The target is the SAC3/GANP/THP3 conserved domain-containing protein from Palpitomonas bilix.

Target sequence: MGTREPKNEFEFAAYRILYCTCRRDWQRLIEEMLQLSTAAKEHAAVKHALLVRKAVMTENYHKLFALYRSAPFMSSYVMDISVAEWRYKALKQSVQAFRPTVSVEFMAELLGMRTVSSAVEYLHNHGAVTKDTNGSHVVDAKASVSSITPVSLSSTLDVGQAAEEKQFFRK

Starting minibinder: SIEEKIKKLLSKIIDDPEEIEDLMIMIRNKEGVEAFIKIVEKQPGKLSKKDKNELLKLLKELKKEIEKEEKKKKKKK

Backbone model:
Amino acid sequence: MGTREPKNEFEFAAYRILYCTCRRDWQRLIEEMLQLSTAAKEHAAVKHALLVRKAVMTENYHKLFALYRSAPFMSSYVMDISVAEWRYKALKQSVQAFRPTVSVEFMAELLGMRTVSSAVEYLHNHGAVTKDTNGSHVVDAKASVSSITPVSLSSTLDVGQAAEEKQFFRK
Amino acid sequence: SIEEKIKKLLSKIIDDPEEIEDLMIMIRNKEGVEAFIKIVEKQPGKLSKKDKNELLKLLKELKKEIEKEEKKKKKKK
Repeated sequence: MGTREPKNEFEFAAYRILYCTCRRDWQRLIEEMLQLSTAAKEHAAVKHALLVRKAVMTENYHKLFALYRSAPFMSSYVMDISVAEWRYKALKQSVQAFRPTVSVEFMAELLGMRTVSSAVEYLHNHGAVTKDTNGSHVVDAKASVSSITPVSLSSTLDVGQAAEEKQFFRK
Repeated sequence: SIEEKIKKLLSKIIDDPEEIEDLMIMIRNKEGVEAFIKIVEKQPGKLSKKDKNELLKLLKELKKEIEKEEKKKKKKK
């Protein structure tokens, strides 16, 4: 082989695994996993990518966001492709599992947010109901089950105009 | 079980049992098992033609069981 395996080669294998995971390209993901060399499997980035794949497949969002925060090299930037989808799924899972409330501090950790204020903003932008009782700020999980949305309320698309024009195009 | 039979065939071409377990996790859903069927169909592989055909048979049986379980979940909701 004229090319030495540059140290980056295993990083890029990890990025391909992460990308396939984010895009749900299961066939290519299986092919990439089956082609990993023993040396690649020992590399920190590849180990991390395989753990991310497992967390996604098992819907373990608490572990997924721990892996996001501890991502080596450039791996978190690849994961950013799906972070919005994963945060919504984590939010949906948590409001279904926790009764009657869950702290905003726990939600910040679960959603992979660096600050509680960012988590509260995210929660409100996605339709979660919060309340503050005697200095304790919580998500009202029961009230939030029916109101949460995958698309931020502050960035709702204007679908009416384009869709109505297509509907009025009659054959 | 179907899964144990699949693992036994895979052990003929995959040395690492943890890799076999990871693959089994990936194919325990409709999209994953369909993807693996396509991979097996395309590869000449190290498996004999008899073993390859048996693996494909088992994977198609697994797919049917997954589809049956998905129908049960829809009826309960």

All structures and binding effects here are model predictions, and experiments might show otherwise.

## Round 1: positions 23 and 29

The binder takes two mutations: L to V at position 23, in helix 2, and N to E at position 29, in a loop. L23 rests against target I30, while N29 only grazes target M57. The result is a large predicted loss, with no reliable placement on the target. Valine may be too short or the added charge unwelcome; this pairing cannot separate them.

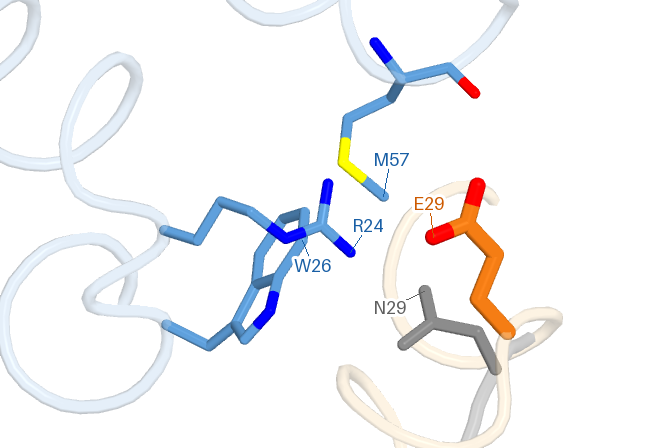
N to E at position 29 near target R24, W26 and M57, with the old side chain gray, the new one orange and target residues blue. Here and below, any dashes link polar atoms that lie close in one sampled model; some don't hold up in repeat predictions, and the text doesn't count them.

## Round 2: position 22

The mutation is D to S at position 22, where the helix 2 aspartate forms a salt bridge with target R53. The variant is predicted to bind more weakly, and its docking becomes uncertain. Serine, being neutral, probably cannot replace the attraction to arginine.

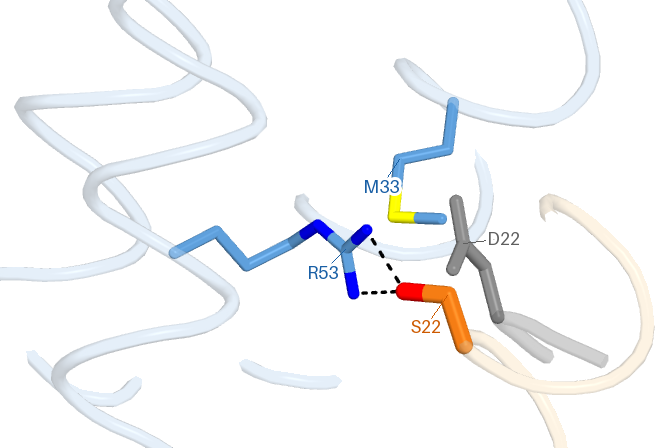
D to S at position 22, with target M33 and R53.

## Round 3: position 11

S to R at position 11 alters a helix 1 residue with no lasting target contact. Predicted binding is essentially unchanged. Arginine finds no partner either, and the starting design remains the baseline.

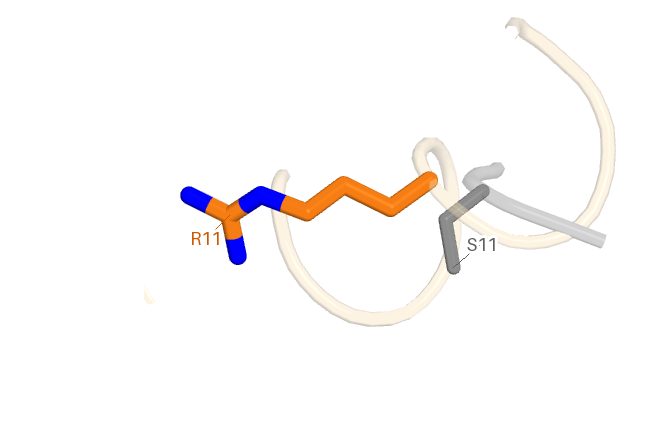
S to R at position 11, with no target residue close enough to draw.

## Round 4: position 31

Next is E to L at position 31, in helix 3. This glutamate lies against target W26 and hydrogen-bonds to it. The mutation is predicted to destabilize the complex, and no dependable binding geometry emerges. Leucine's side chain cannot accept a hydrogen bond, which may explain the cost.

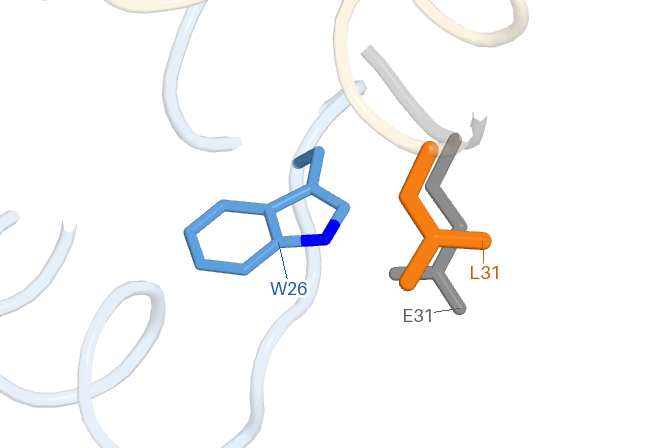
E to L at position 31, beside target W26.

## Round 5: position 39

I to V at position 39 changes a helix 3 residue that contacts target Q27, I30 and E31. The variant is predicted to bind more tightly and becomes the baseline. Valine keeps the same partners with one carbon fewer. The contacts alone do not explain the gain, though a smaller side chain may let the helices settle together more easily.

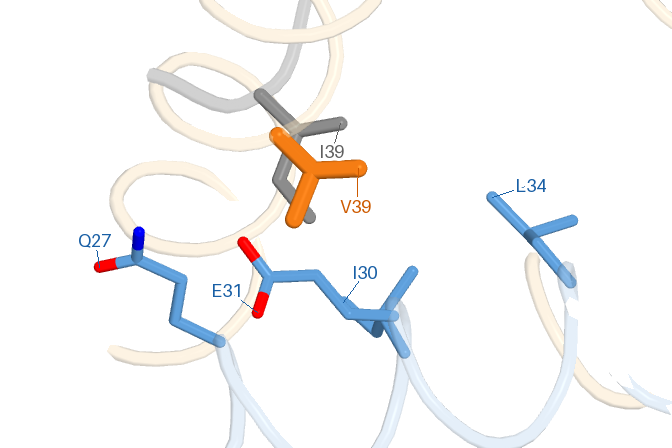
I to V at position 39, with target Q27, I30, E31 and L34.

## Round 6: position 35

This round tries A to E at position 35, where helix 3 sits against target W26 and Q27. By the score the variant is far inferior, and it cannot be placed with confidence. An alanine in direct contact implies close approach, likely leaving little room for a longer, charged side chain.

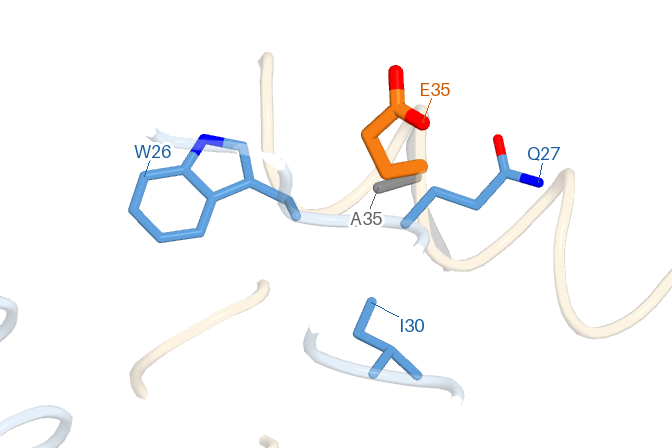
A to E at position 35, with target W26, Q27 and I30.

## Round 7: position 25

The mutation is I to E at position 25, a helix 2 residue that just brushes target M57 and T58. It brings a large predicted gain and joins the baseline. Binder E25 forms a salt bridge with target R53 and contacts target K54 and T58, while binder D16 gains a salt bridge with target K41. An underused hydrophobic residue has given way to an acid that appears to complement this basic patch.

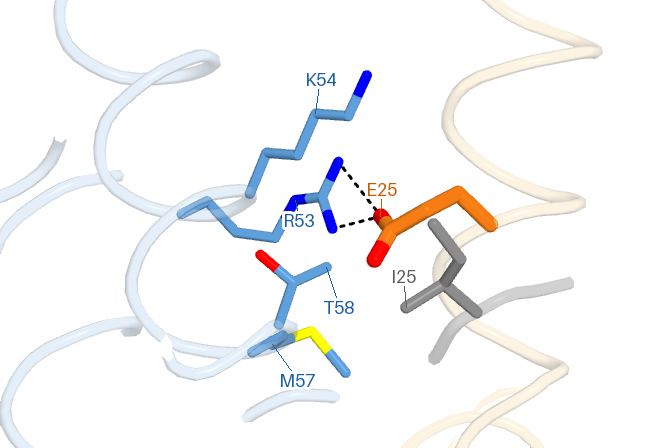
I to E at position 25, with target R53, K54, M57 and T58.

## Round 8: positions 25 and 35

E to Y at position 25 comes with A to M at position 35. In the baseline, E25 pairs with target R53 and contacts K54 and T58, and A35 meets target W26 and Q27. The variant is predicted to bind much more weakly, with no trustworthy arrangement of the complex. Losing the charge, crowding the alanine site, or both could be responsible.

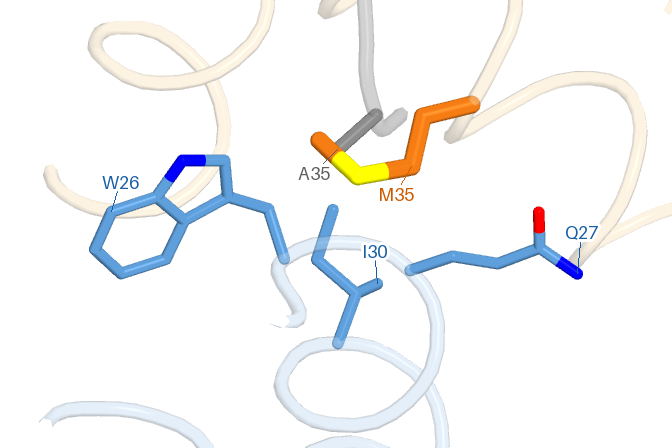
A to M at position 35, with target W26, Q27 and I30.

## Round 9: positions 19 and 26

Helix 2 receives E to I at position 19 and M to Y at position 26. E19 forms a salt bridge with target K41, and M26 nestles among target L29, I30, M33, R53 and M57. The pair is level with the baseline by the score and is not kept.

Binder I19 still touches K41, without the charge pairing. Binder Y26 contacts target W26, I30, R53 and M57 and hydrogen-bonds to R53, but leaves L29 and M33. Binder D16 and D22 add contacts, while binder E31 loses its hydrogen bond to target W26. Gains and losses may cancel.

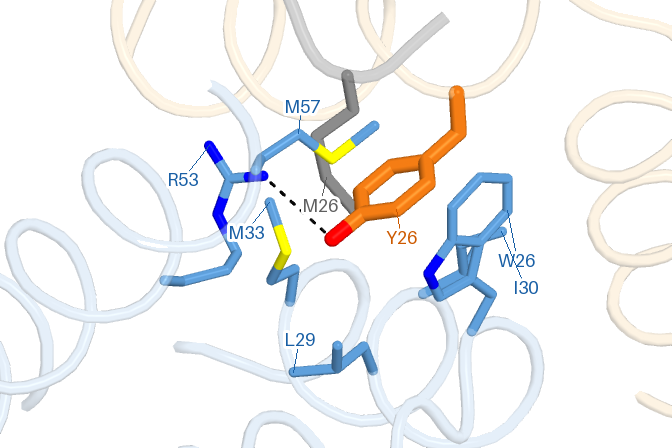
M to Y at position 26, with target W26, L29, I30, M33, R53 and M57.

## Round 10: positions 19 and 35

Here E to K at position 19 accompanies A to W at position 35, replacing the partner of target K41 and the alanine against target W26 and Q27. Together they are predicted to destabilize the complex greatly, leaving its geometry unresolved. Lysine could repel K41 and tryptophan could clash, but neither effect is isolated.

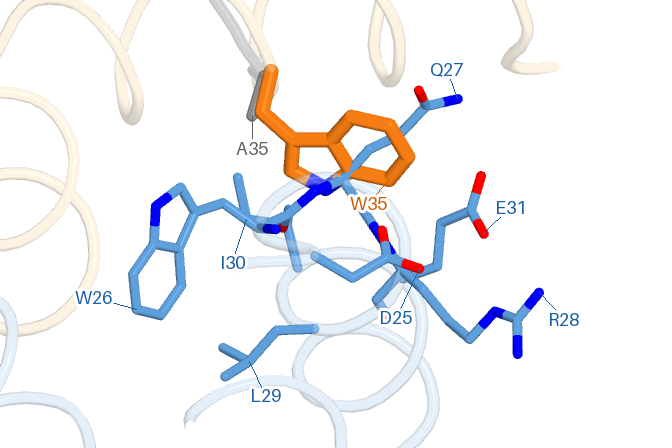
A to W at position 35, overlaid on the earlier design's pose, with target residues including W26, Q27 and I30.

## Round 11: positions 39 and 60

The mutations are V to I at position 39, which contacts target Q27, I30 and E31, and K to R at position 60, in helix 4 with no stable target contact. This variant is inferior by the score. Binder I39 keeps the same neighbours, R60 finds none, and binder E31 adds contact with target W26. The restored isoleucine is the likelier cause, given round 5.

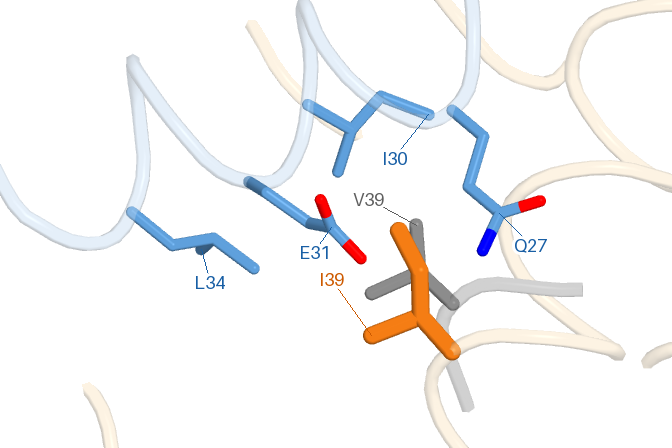
V to I at position 39, with target Q27, I30, E31 and L34.

## Round 12: position 23

L to W at position 23 enlarges a side chain that now touches target I30 and M33. Predicted binding hardly moves, so the baseline stands. Tryptophan also reaches target L34, and binder D22 gains a salt bridge with target K54. However, binder D16 loses its bridge to target K41, and binder M26 parts from target L29. The ring seems to be accommodated through offsetting adjustments.

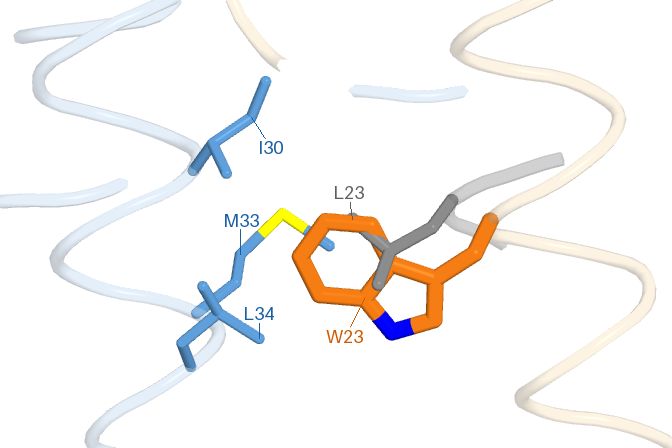
L to W at position 23, with target I30, M33 and L34.

## Round 13: positions 32 and 46

G to P at position 32, in helix 3, is combined with K to D at position 46, in a loop. G32 has only faint contact with target I30 and M57, as K46 does with target L34. The pair is predicted to stabilize the complex, and both mutations enter the baseline.

Binder P32 rests against target W26 and M57, while D46 has no persistent partner. Proline offers a nonpolar ring and may stiffen the start of the helix, but the credit cannot be divided between the two mutations.

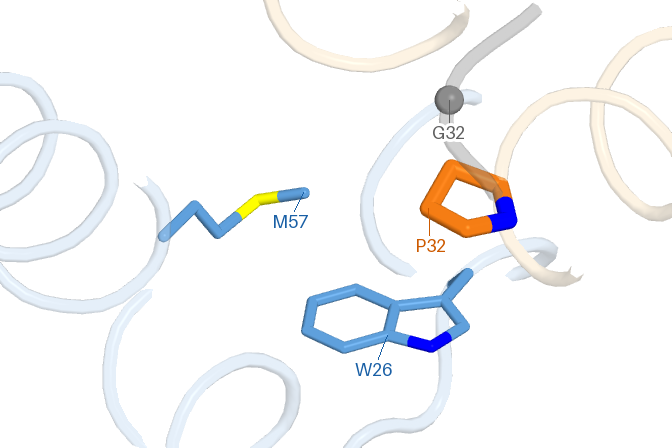
G to P at position 32, with target W26 and M57.

## Round 14: position 42

K to I at position 42 replaces a helix 3 lysine that skims target Q27. A large predicted loss follows, and the binder has no convincing placement. So slight a contact does not explain this; the lost charge or isoleucine's branched shape might matter.

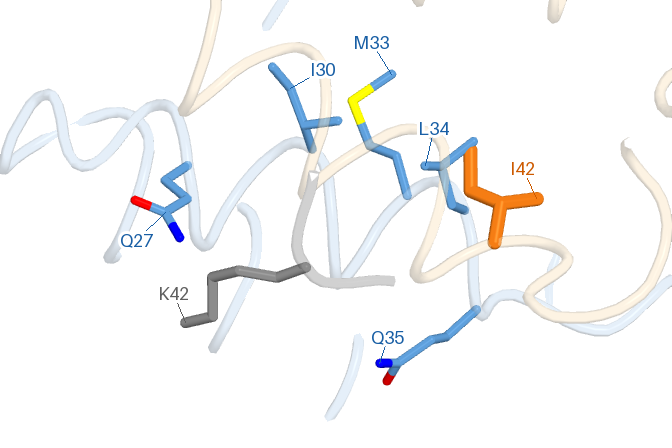
K to I at position 42, overlaid on the earlier design's pose, with target Q27, I30, M33, L34 and Q35.

## Round 15: position 23

The mutation is L to N at position 23, where leucine now lightly touches target I30, M33 and L34. The variant is predicted to bind far more weakly. Asparagine retains only marginal contact with M33. Since tryptophan is tolerated and the valine-containing variant is not, this patch probably favors a sizeable hydrophobic side chain.

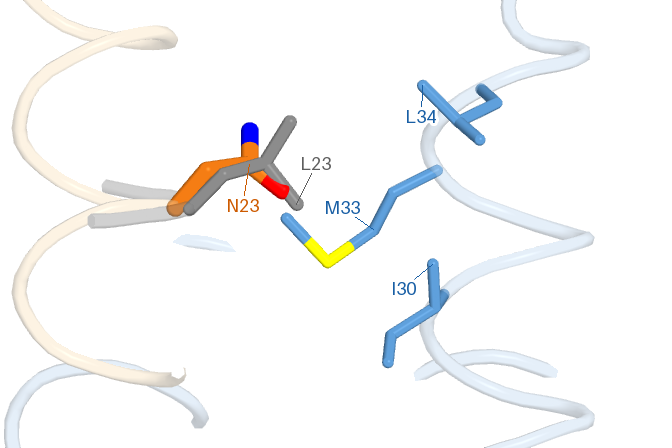
L to N at position 23, with target I30, M33 and L34.

## What the target wants

The best design is that of round 13, far superior to the start by the score and with a confidently predicted interface. It carries I to E at position 25, G to P at position 32, I to V at position 39 and K to D at position 46.

Final sequence: SIEEKIKKLLSKIIDDPEEIEDLMEMIRNKEPVEAFIKVVEKQPGDLSKKDKNELLKLLKELKKEIEKEEKKKKKKK

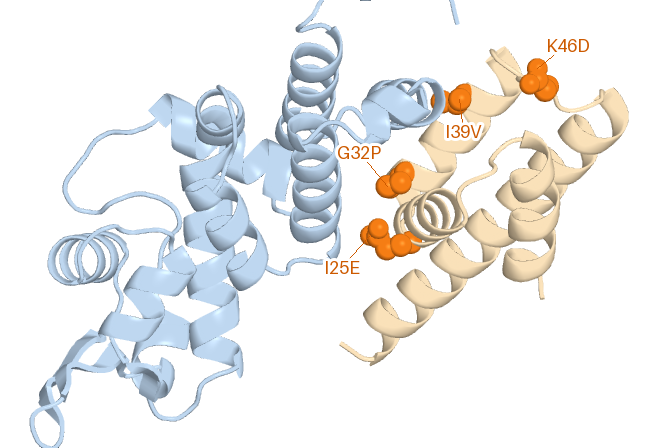
The final complex, with the target pale blue, the binder pale orange and side chains that differ from the start as orange spheres.

The predictions favor a nonpolar centre bordered by acids. Binder M26, F36 and V39 gather around target I30, with a large hydrophobic residue preferred nearby at position 23. Binder P32 and A35 fit against target W26, and binder K38 lies along target Q27. On the polar side, binder D22 and E25 pair with target R53, binder E19 pairs with target K41, and binder E31 hydrogen-bonds to target W26.

The predictions argue for keeping the acids at positions 22, 25 and 31, valine rather than isoleucine at 39, and lysine rather than isoleucine at 42. They disfavor a small polar residue at 23 and anything larger than alanine at 35, although only glutamate was tried there alone.